# Nanobody substitutions at a strand-and-loop surface of glutathione S-transferase

The surface covered by the binder lay on a bacterial glutathione S-transferase, where β-strands and neighbouring loops presented aliphatic and aromatic side chains, exposed backbone and acidic groups. The binder was a nanobody (VHH) of 116 residues. All structures and binding outcomes described here were computed, and none was measured experimentally.

Target sequence: MLLRIASRDEWARDREAGAIPLDPDGFVHCSDPGTVHLPANRVFPGRHDLVLLVIDPEGLPVLWEPGDGDETGPWFPHVYGPVPADAVVAVQEFTPDTDGVFRPPPVL

Starting binder sequence: QLQLVESGGGLVQAGGSLRLSCTASGSTSLMGWFRQGPGKEREFVAVITVSLSNTYYVDSVKGRFTISRDNAKNTLYLQMNSLKSEDTAVYYCAATATRNPRRTYWGKGTRVTVSS

Modelled complex:
């Protein structure tokens, strides 16, 4: 499975539109459960309006690429096409701990 | 280790066509083409899934380029028509191995030069 970080408002719009569109850099950024807290803390520090979109990757054009070009660090799934809204099989709250830091979510 | 070997690059006049090939040493799930022009970052061109039902292209090549694959030969193709000078780049094949889907493998590239 893949995890997509989105705000509640973003997901509401994308669900209505029928698909998650590509991000400005040309693909849909996703994570796995073990690494999703890394982009959450880097890109969305302290946000309380986020959800995790749980995505079934079957049939999607997923390439795994290194974060920030560092092949020795964690690799992240990039989806090189829009993600159909019906590929989202669950939506979970994703909030930081009391110290303001996102940590890996419970095992899914 | 999955290995990818591109071929089919060359010099072509604007408006012409080329067909690129990329042969993988093993079974792949996703395959795609990327390119890097002089002094530019590598950019996405096209991808195709193993089922052949999902393809996606960057807007600048839609209608001119066609991606395809032959799963029995582990070979990816890019048919490039109506070539423009801005298509000049090194074209790289990318793939995920069926047995290691979290790793993307890259070829060494094949050069395409479009002259006016």

Residues are numbered sequentially along each chain, without an antibody numbering scheme. In the starting model, binder Leu30, Phe34, Phe44, Val47, Thr49, Tyr56 and Thr96 covered a patch that included target Pro61, Leu63 and Tyr80. Binder Arg42 and Arg102 formed salt bridges with target Glu65 and Asp32, respectively, while binder Asn54, Pro101 and Thr104 made hydrogen bonds to the target. Each round introduced one substitution into the best design so far and compared the variant with that design.

## Round 1: R103V

The R103V variant was predicted to associate with the target about as readily as the starting design, which was retained. Binder Arg103 had only grazed target Trp64 and Trp75, and valine made no consistent contact. The long, charged side chain apparently contributed little in this design.

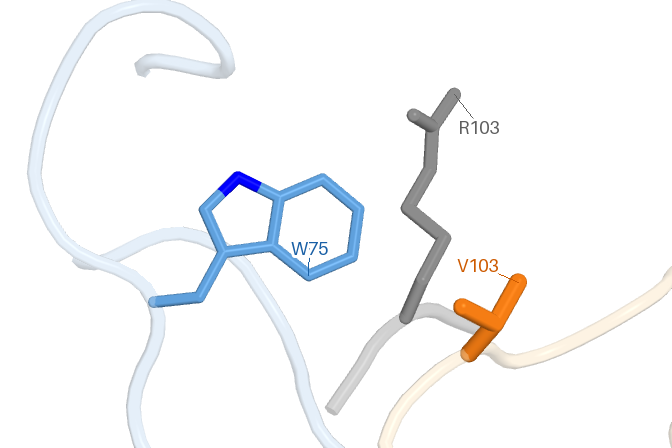
R103V beside target Trp75, with the old side chain in gray, the new one in orange and the target in blue. Each close-up shows one of several predicted models, with close polar atoms joined by dashes; the discussion ignores those that don't recur across predictions.

## Round 2: L30Y

The complex with the L30Y variant was computed to be less tight than the starting complex, so leucine stayed. Binder Leu30 had rested against target Pro61, Val62 and Leu63, where a loop entered a strand. The tyrosine variant could not be placed reliably on the target. Its large, rigid ring may have been difficult to accommodate there.

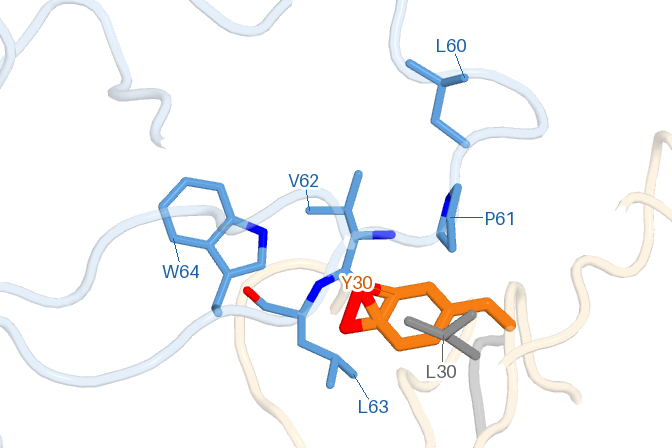
L30Y with the target segment from Leu60 to Trp64.

## Round 3: Y56R

According to the prediction, Y56R probably left the binder holding the target less tightly, and it was set aside. Binder Tyr56 had lain against the target loop residues Leu22, Tyr80, Gly81 and Pro82. No dependable binding geometry emerged with arginine, whose flexible, charged side chain was plausibly a poor replacement for a flat ring on this largely nonpolar surface.

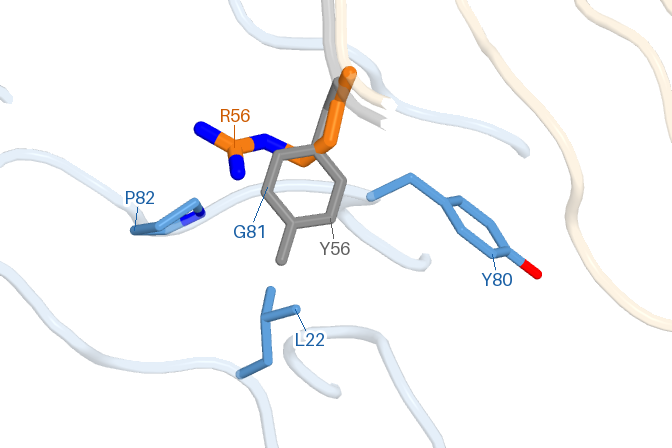
Y56R with target Leu22, Tyr80, Gly81 and Pro82.

## Round 4: R102W

Once R102W was introduced, the nanobody became a weaker predicted binder, and arginine was kept. Binder Arg102 had formed a salt bridge with target Asp32 while lying against target Trp64. Tryptophan offered a broad packing surface but no positive charge, so loss of the ion pair was a likely cause, although the variant's own contacts remained uncertain.

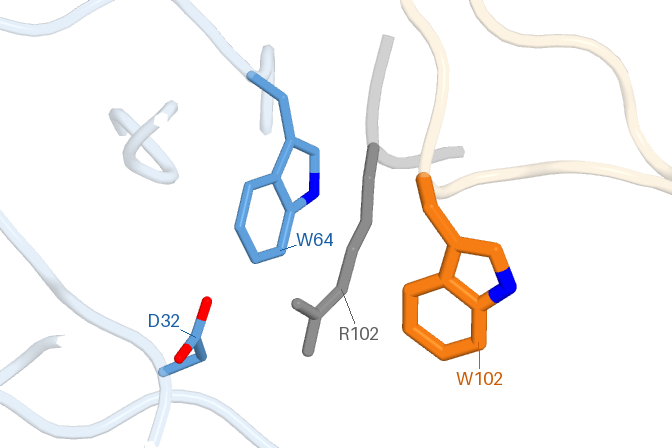
R102W with target Asp32 and Trp64.

## Round 5: T104N

For this binder, T104N was roughly neutral for predicted binding and was not adopted. Binder Thr104 had touched target Leu63 and hydrogen-bonded to the backbone of target Trp64. Asparagine preserved the hydrogen bond without the packing, which suggested that a small polar group was sufficient here.

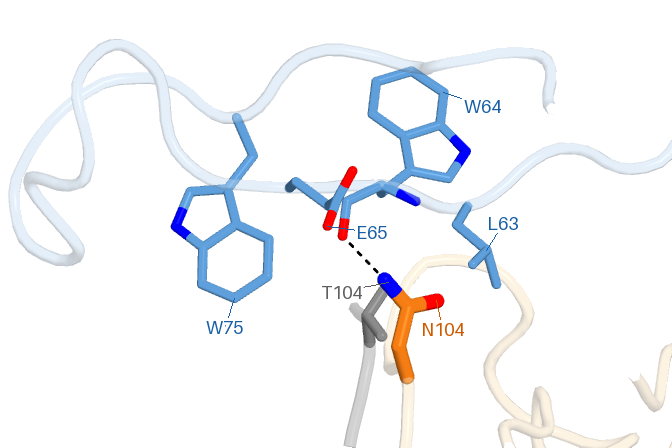
T104N with target Leu63, Trp64, Glu65 and Trp75.

## Round 6: L52S

The L52S variant was predicted to associate more readily than the starting design and became the best design so far. Neither leucine nor serine at binder position 52 made lasting contact with the target, and the hydrogen bond from binder Asn54 to the backbone of target Gly59 disappeared. The contacts therefore did not explain the gain. A small polar residue may simply have suited this binder loop better.

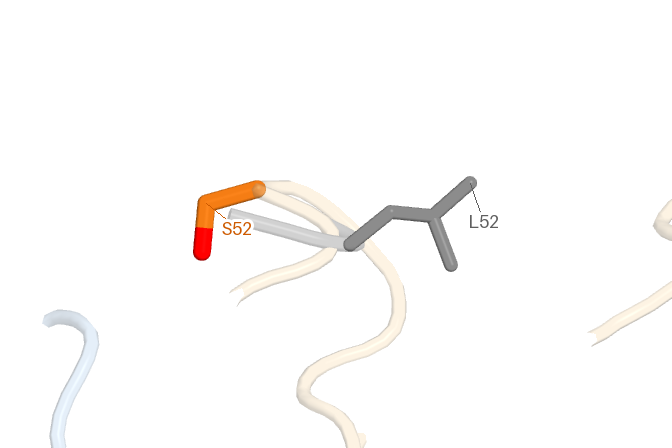
L52S, with no target residue near enough to be drawn.

## Round 7: Y56R

With Y56R added to the Ser52 design, the modelled complex was less tight than that of the best design so far, and tyrosine stayed. Binder Tyr56 had contacted target Pro61, Gly81 and Pro82 in this background. Arginine again yielded no trustworthy placement, consistent with these proline-containing loops favoring a ring over a charged chain.

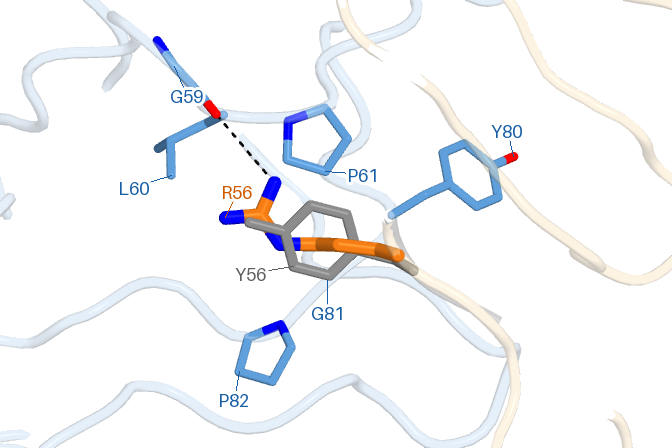
Y56R with target Gly59 to Pro61 and Tyr80 to Pro82.

## Round 8: L30Y

In the Ser52 design, L30Y probably left the binder attached far less tightly, as computed, and it was discarded. Binder Leu30 had still been seated against target Pro61, Val62 and Leu63, whereas the tyrosine variant had no well-defined bound arrangement. A loss in both backgrounds strengthened the inference that space here was limited.

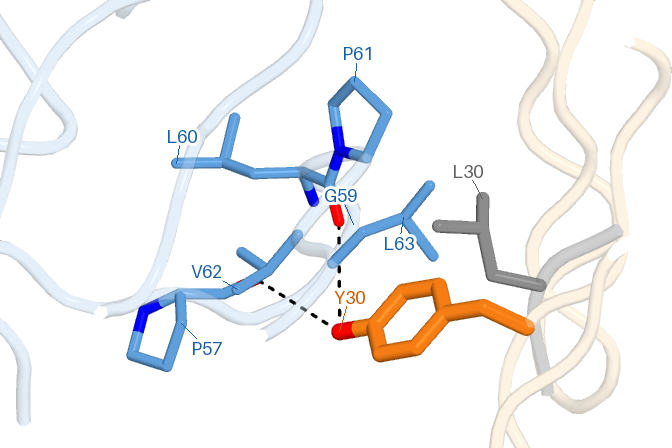
L30Y with target Pro57 and Gly59 to Leu63.

## Round 9: L30V

Once L30V was introduced, the nanobody became a far tighter binder in the prediction, and Val30 was carried forward with Ser52. Valine kept the leucine's contacts with target Pro61 and Leu63 but no longer reached Val62.

Elsewhere, hydrogen bonds formed between binder Asn54 and the backbone of target Gly59, and between the backbone of binder Pro101 and target Trp64. Binder Tyr56 exchanged its contact with target Pro61 for one with Leu22. The shorter hydrophobic side chain may have let the surrounding interface settle more favorably, which would also fit the results with tyrosine.

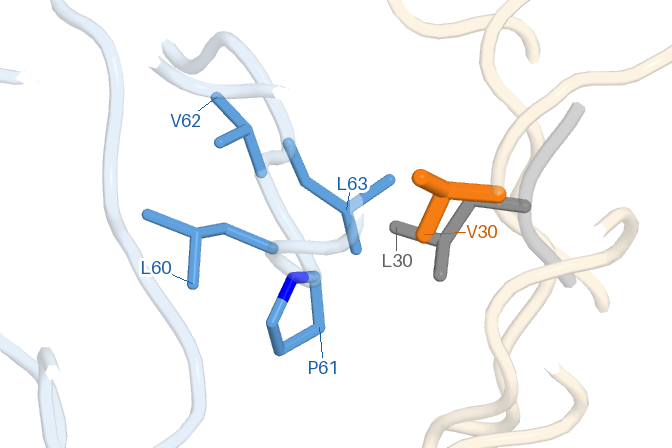
L30V with target Leu60, Pro61, Val62 and Leu63.

## Round 10: T96V

For this binder, T96V made little difference to computed binding, so the best design so far was unchanged. Binder Thr96 by then only brushed target Val62 and Leu63. Valine, similar in shape but with a methyl in place of the hydroxyl, packed against Leu63. The added nonpolar contact brought no evident benefit.

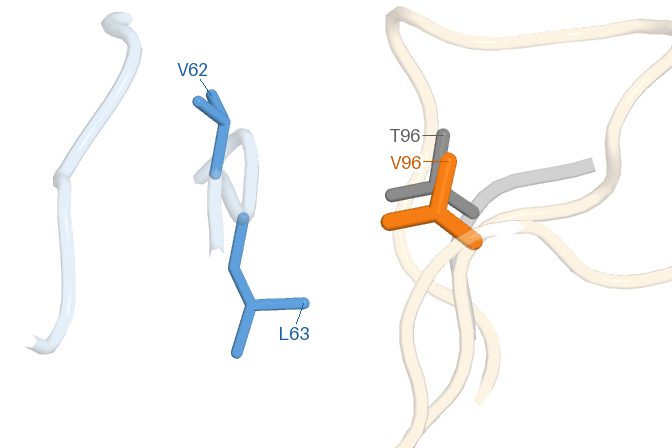
T96V with target Val62 and Leu63.

## Round 11: Y56T

The Y56T variant was predicted to associate less readily than the best design so far and was dropped. Binder Tyr56 had spanned target Leu22, Tyr80, Gly81 and Pro82. Threonine reached only Tyr80, packing against it and hydrogen-bonding to its backbone, while binder Asn54 lost its bond to target Gly59. The new polar contact apparently could not make up for these losses.

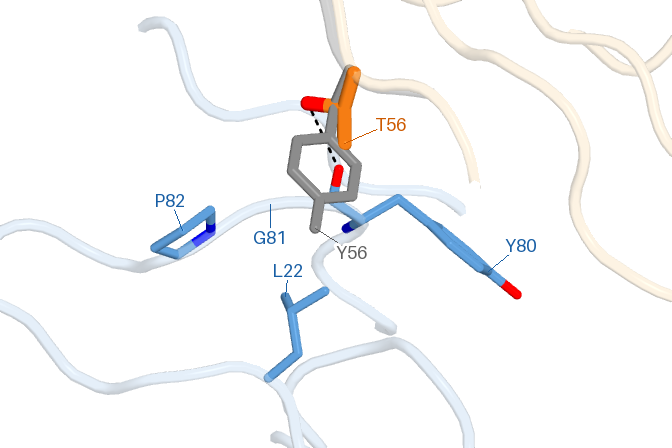
Y56T with target Leu22, Tyr80, Gly81 and Pro82.

## Round 12: Y56Q

The complex with the Y56Q variant was modelled as less tight than that of the best design so far, which kept its tyrosine. Glutamine at binder position 56 maintained contact with target Tyr80 and Gly81 but gave up Leu22 and Pro82. The bond between binder Asn54 and target Gly59 was again lost. A slender polar side chain seemed unable to cover the patch as a ring did.

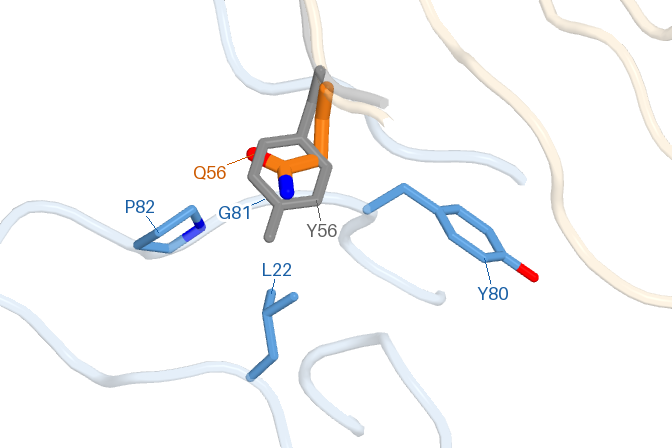
Y56Q with target Leu22, Tyr80, Gly81 and Pro82.

## Round 13: T96A

By the computed comparison, T96A probably left the binder holding the target more tightly, and Ala96 joined Val30 and Ser52 in the best design so far. Like threonine, alanine made only glancing contact with target Val62 and Leu63. Binder Val47 regained packing against target Tyr80, while the backbone hydrogen bond from binder Pro101 to target Trp64 was lost. Removing bulk may have eased the fit of nearby residues.

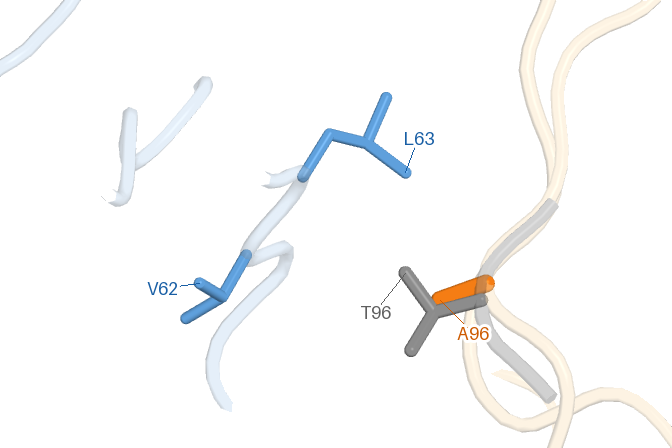
T96A with target Val62 and Leu63.

## Round 14: V47Q

Once V47Q was introduced, the nanobody became a far weaker predicted binder, and valine was retained. Binder Val47 had packed against the rings of target Pro61 and Tyr80. The variant could not be positioned with confidence, but a longer side chain ending in an amide would plausibly both crowd this hydrophobic contact and lack hydrogen-bond partners.

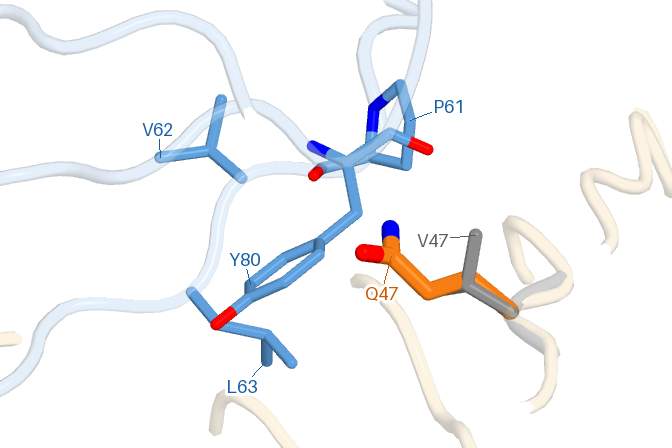
V47Q laid onto the earlier design's pose, with target Pro61, Val62, Leu63 and Tyr80.

## Round 15: Y56W

For this binder, Y56W was approximately neutral for modelled binding, and Tyr56 remained in place. Tryptophan covered the same target residues as tyrosine: Leu22, Tyr80, Gly81 and Pro82. Set beside the results for arginine, threonine and glutamine, this suggested that a broad aromatic face mattered more than the tyrosine hydroxyl.

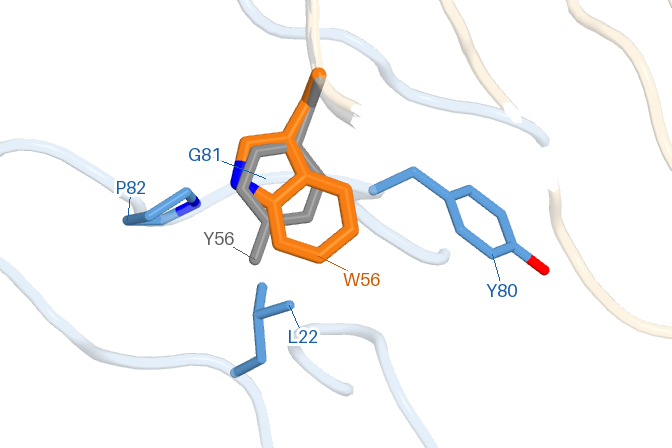
Y56W with target Leu22, Tyr80, Gly81 and Pro82.

## Round 16: V47E

The V47E variant was predicted to associate far less readily than the best design so far and was not kept. Whereas binder Val47 had sat against target Pro61 and Tyr80, glutamate gave no reliable bound structure. Burying a carboxylate is generally costly, but neutral glutamine had also caused a large loss, so length or polarity was a likelier explanation than charge alone.

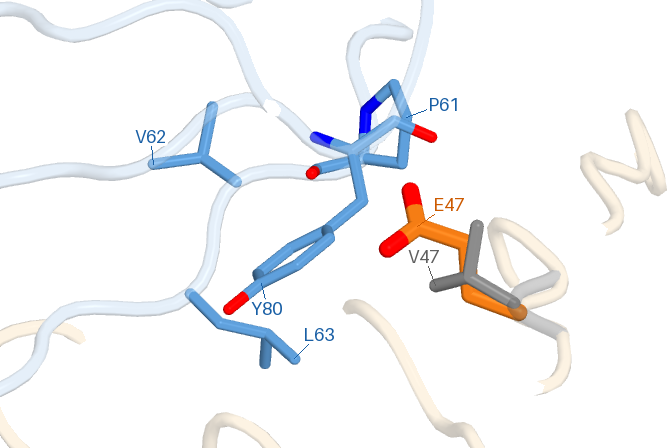
V47E laid onto the earlier design's pose, with target Pro61, Val62, Leu63 and Tyr80.

## Round 17: A96F

The complex with the A96F variant was computed to be far less tight than that of the best design so far, and alanine stayed. Despite its size, phenylalanine at binder position 96 merely skimmed target Val62 and Leu63, as alanine had. Binder Pro101 recovered its backbone hydrogen bond to target Trp64, but binder Arg103 lost its packing against target Trp75. The ring may have disturbed the neighbouring binder loop, although these modest contact changes did not fully explain so large a loss.

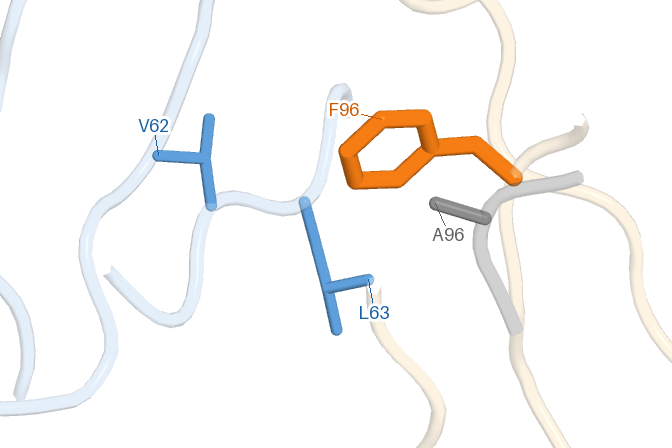
A96F with target Val62 and Leu63.

## The resulting design

The best design overall was the one from round 13, carrying L30V, L52S and T96A. It ranked far above the starting design in predicted binding, and its interface was modelled with confidence.

Final binder sequence: QLQLVESGGGLVQAGGSLRLSCTASGSTSVMGWFRQGPGKEREFVAVITVSSSNTYYVDSVKGRFTISRDNAKNTLYLQMNSLKSEDTAVYYCAAAATRNPRRTYWGKGTRVTVSS

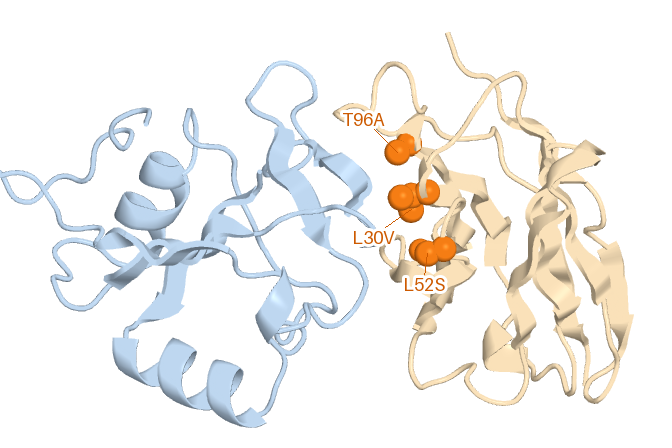
The whole final complex, with the target in pale blue, the binder in pale orange and the side chains changed by L30V, L52S and T96A as orange spheres.

## What this target wants from a binder

The predictions favored a hydrophobic core over target Pro61, Leu63 and Tyr80, supplied by binder Val30, Phe34, Phe44, Val47 and Tyr56, with Thr49 alongside. Position 30 did best with compact valine, position 47 favored valine over longer polar residues, and position 56 called for an aromatic face, either tyrosine or tryptophan. Positions 34, 44 and 49 were not varied, so their preferences remained untested.

Around this core, the favored design paired binder Arg102 with target Asp32 and Trp64. It also hydrogen-bonded to the target backbone through binder Asn54 and Thr104, with asparagine serving about equally well at 104. Small side chains were preferred where direct contact was slight or absent, namely alanine at binder position 96 and, for reasons the contacts did not reveal, serine at 52.

On the binder, the predictions argued against bulky rings at positions 30 and 96, long polar or acidic side chains at 47, nonaromatic replacements at 56, and exchanging the positive charge at 102 for tryptophan.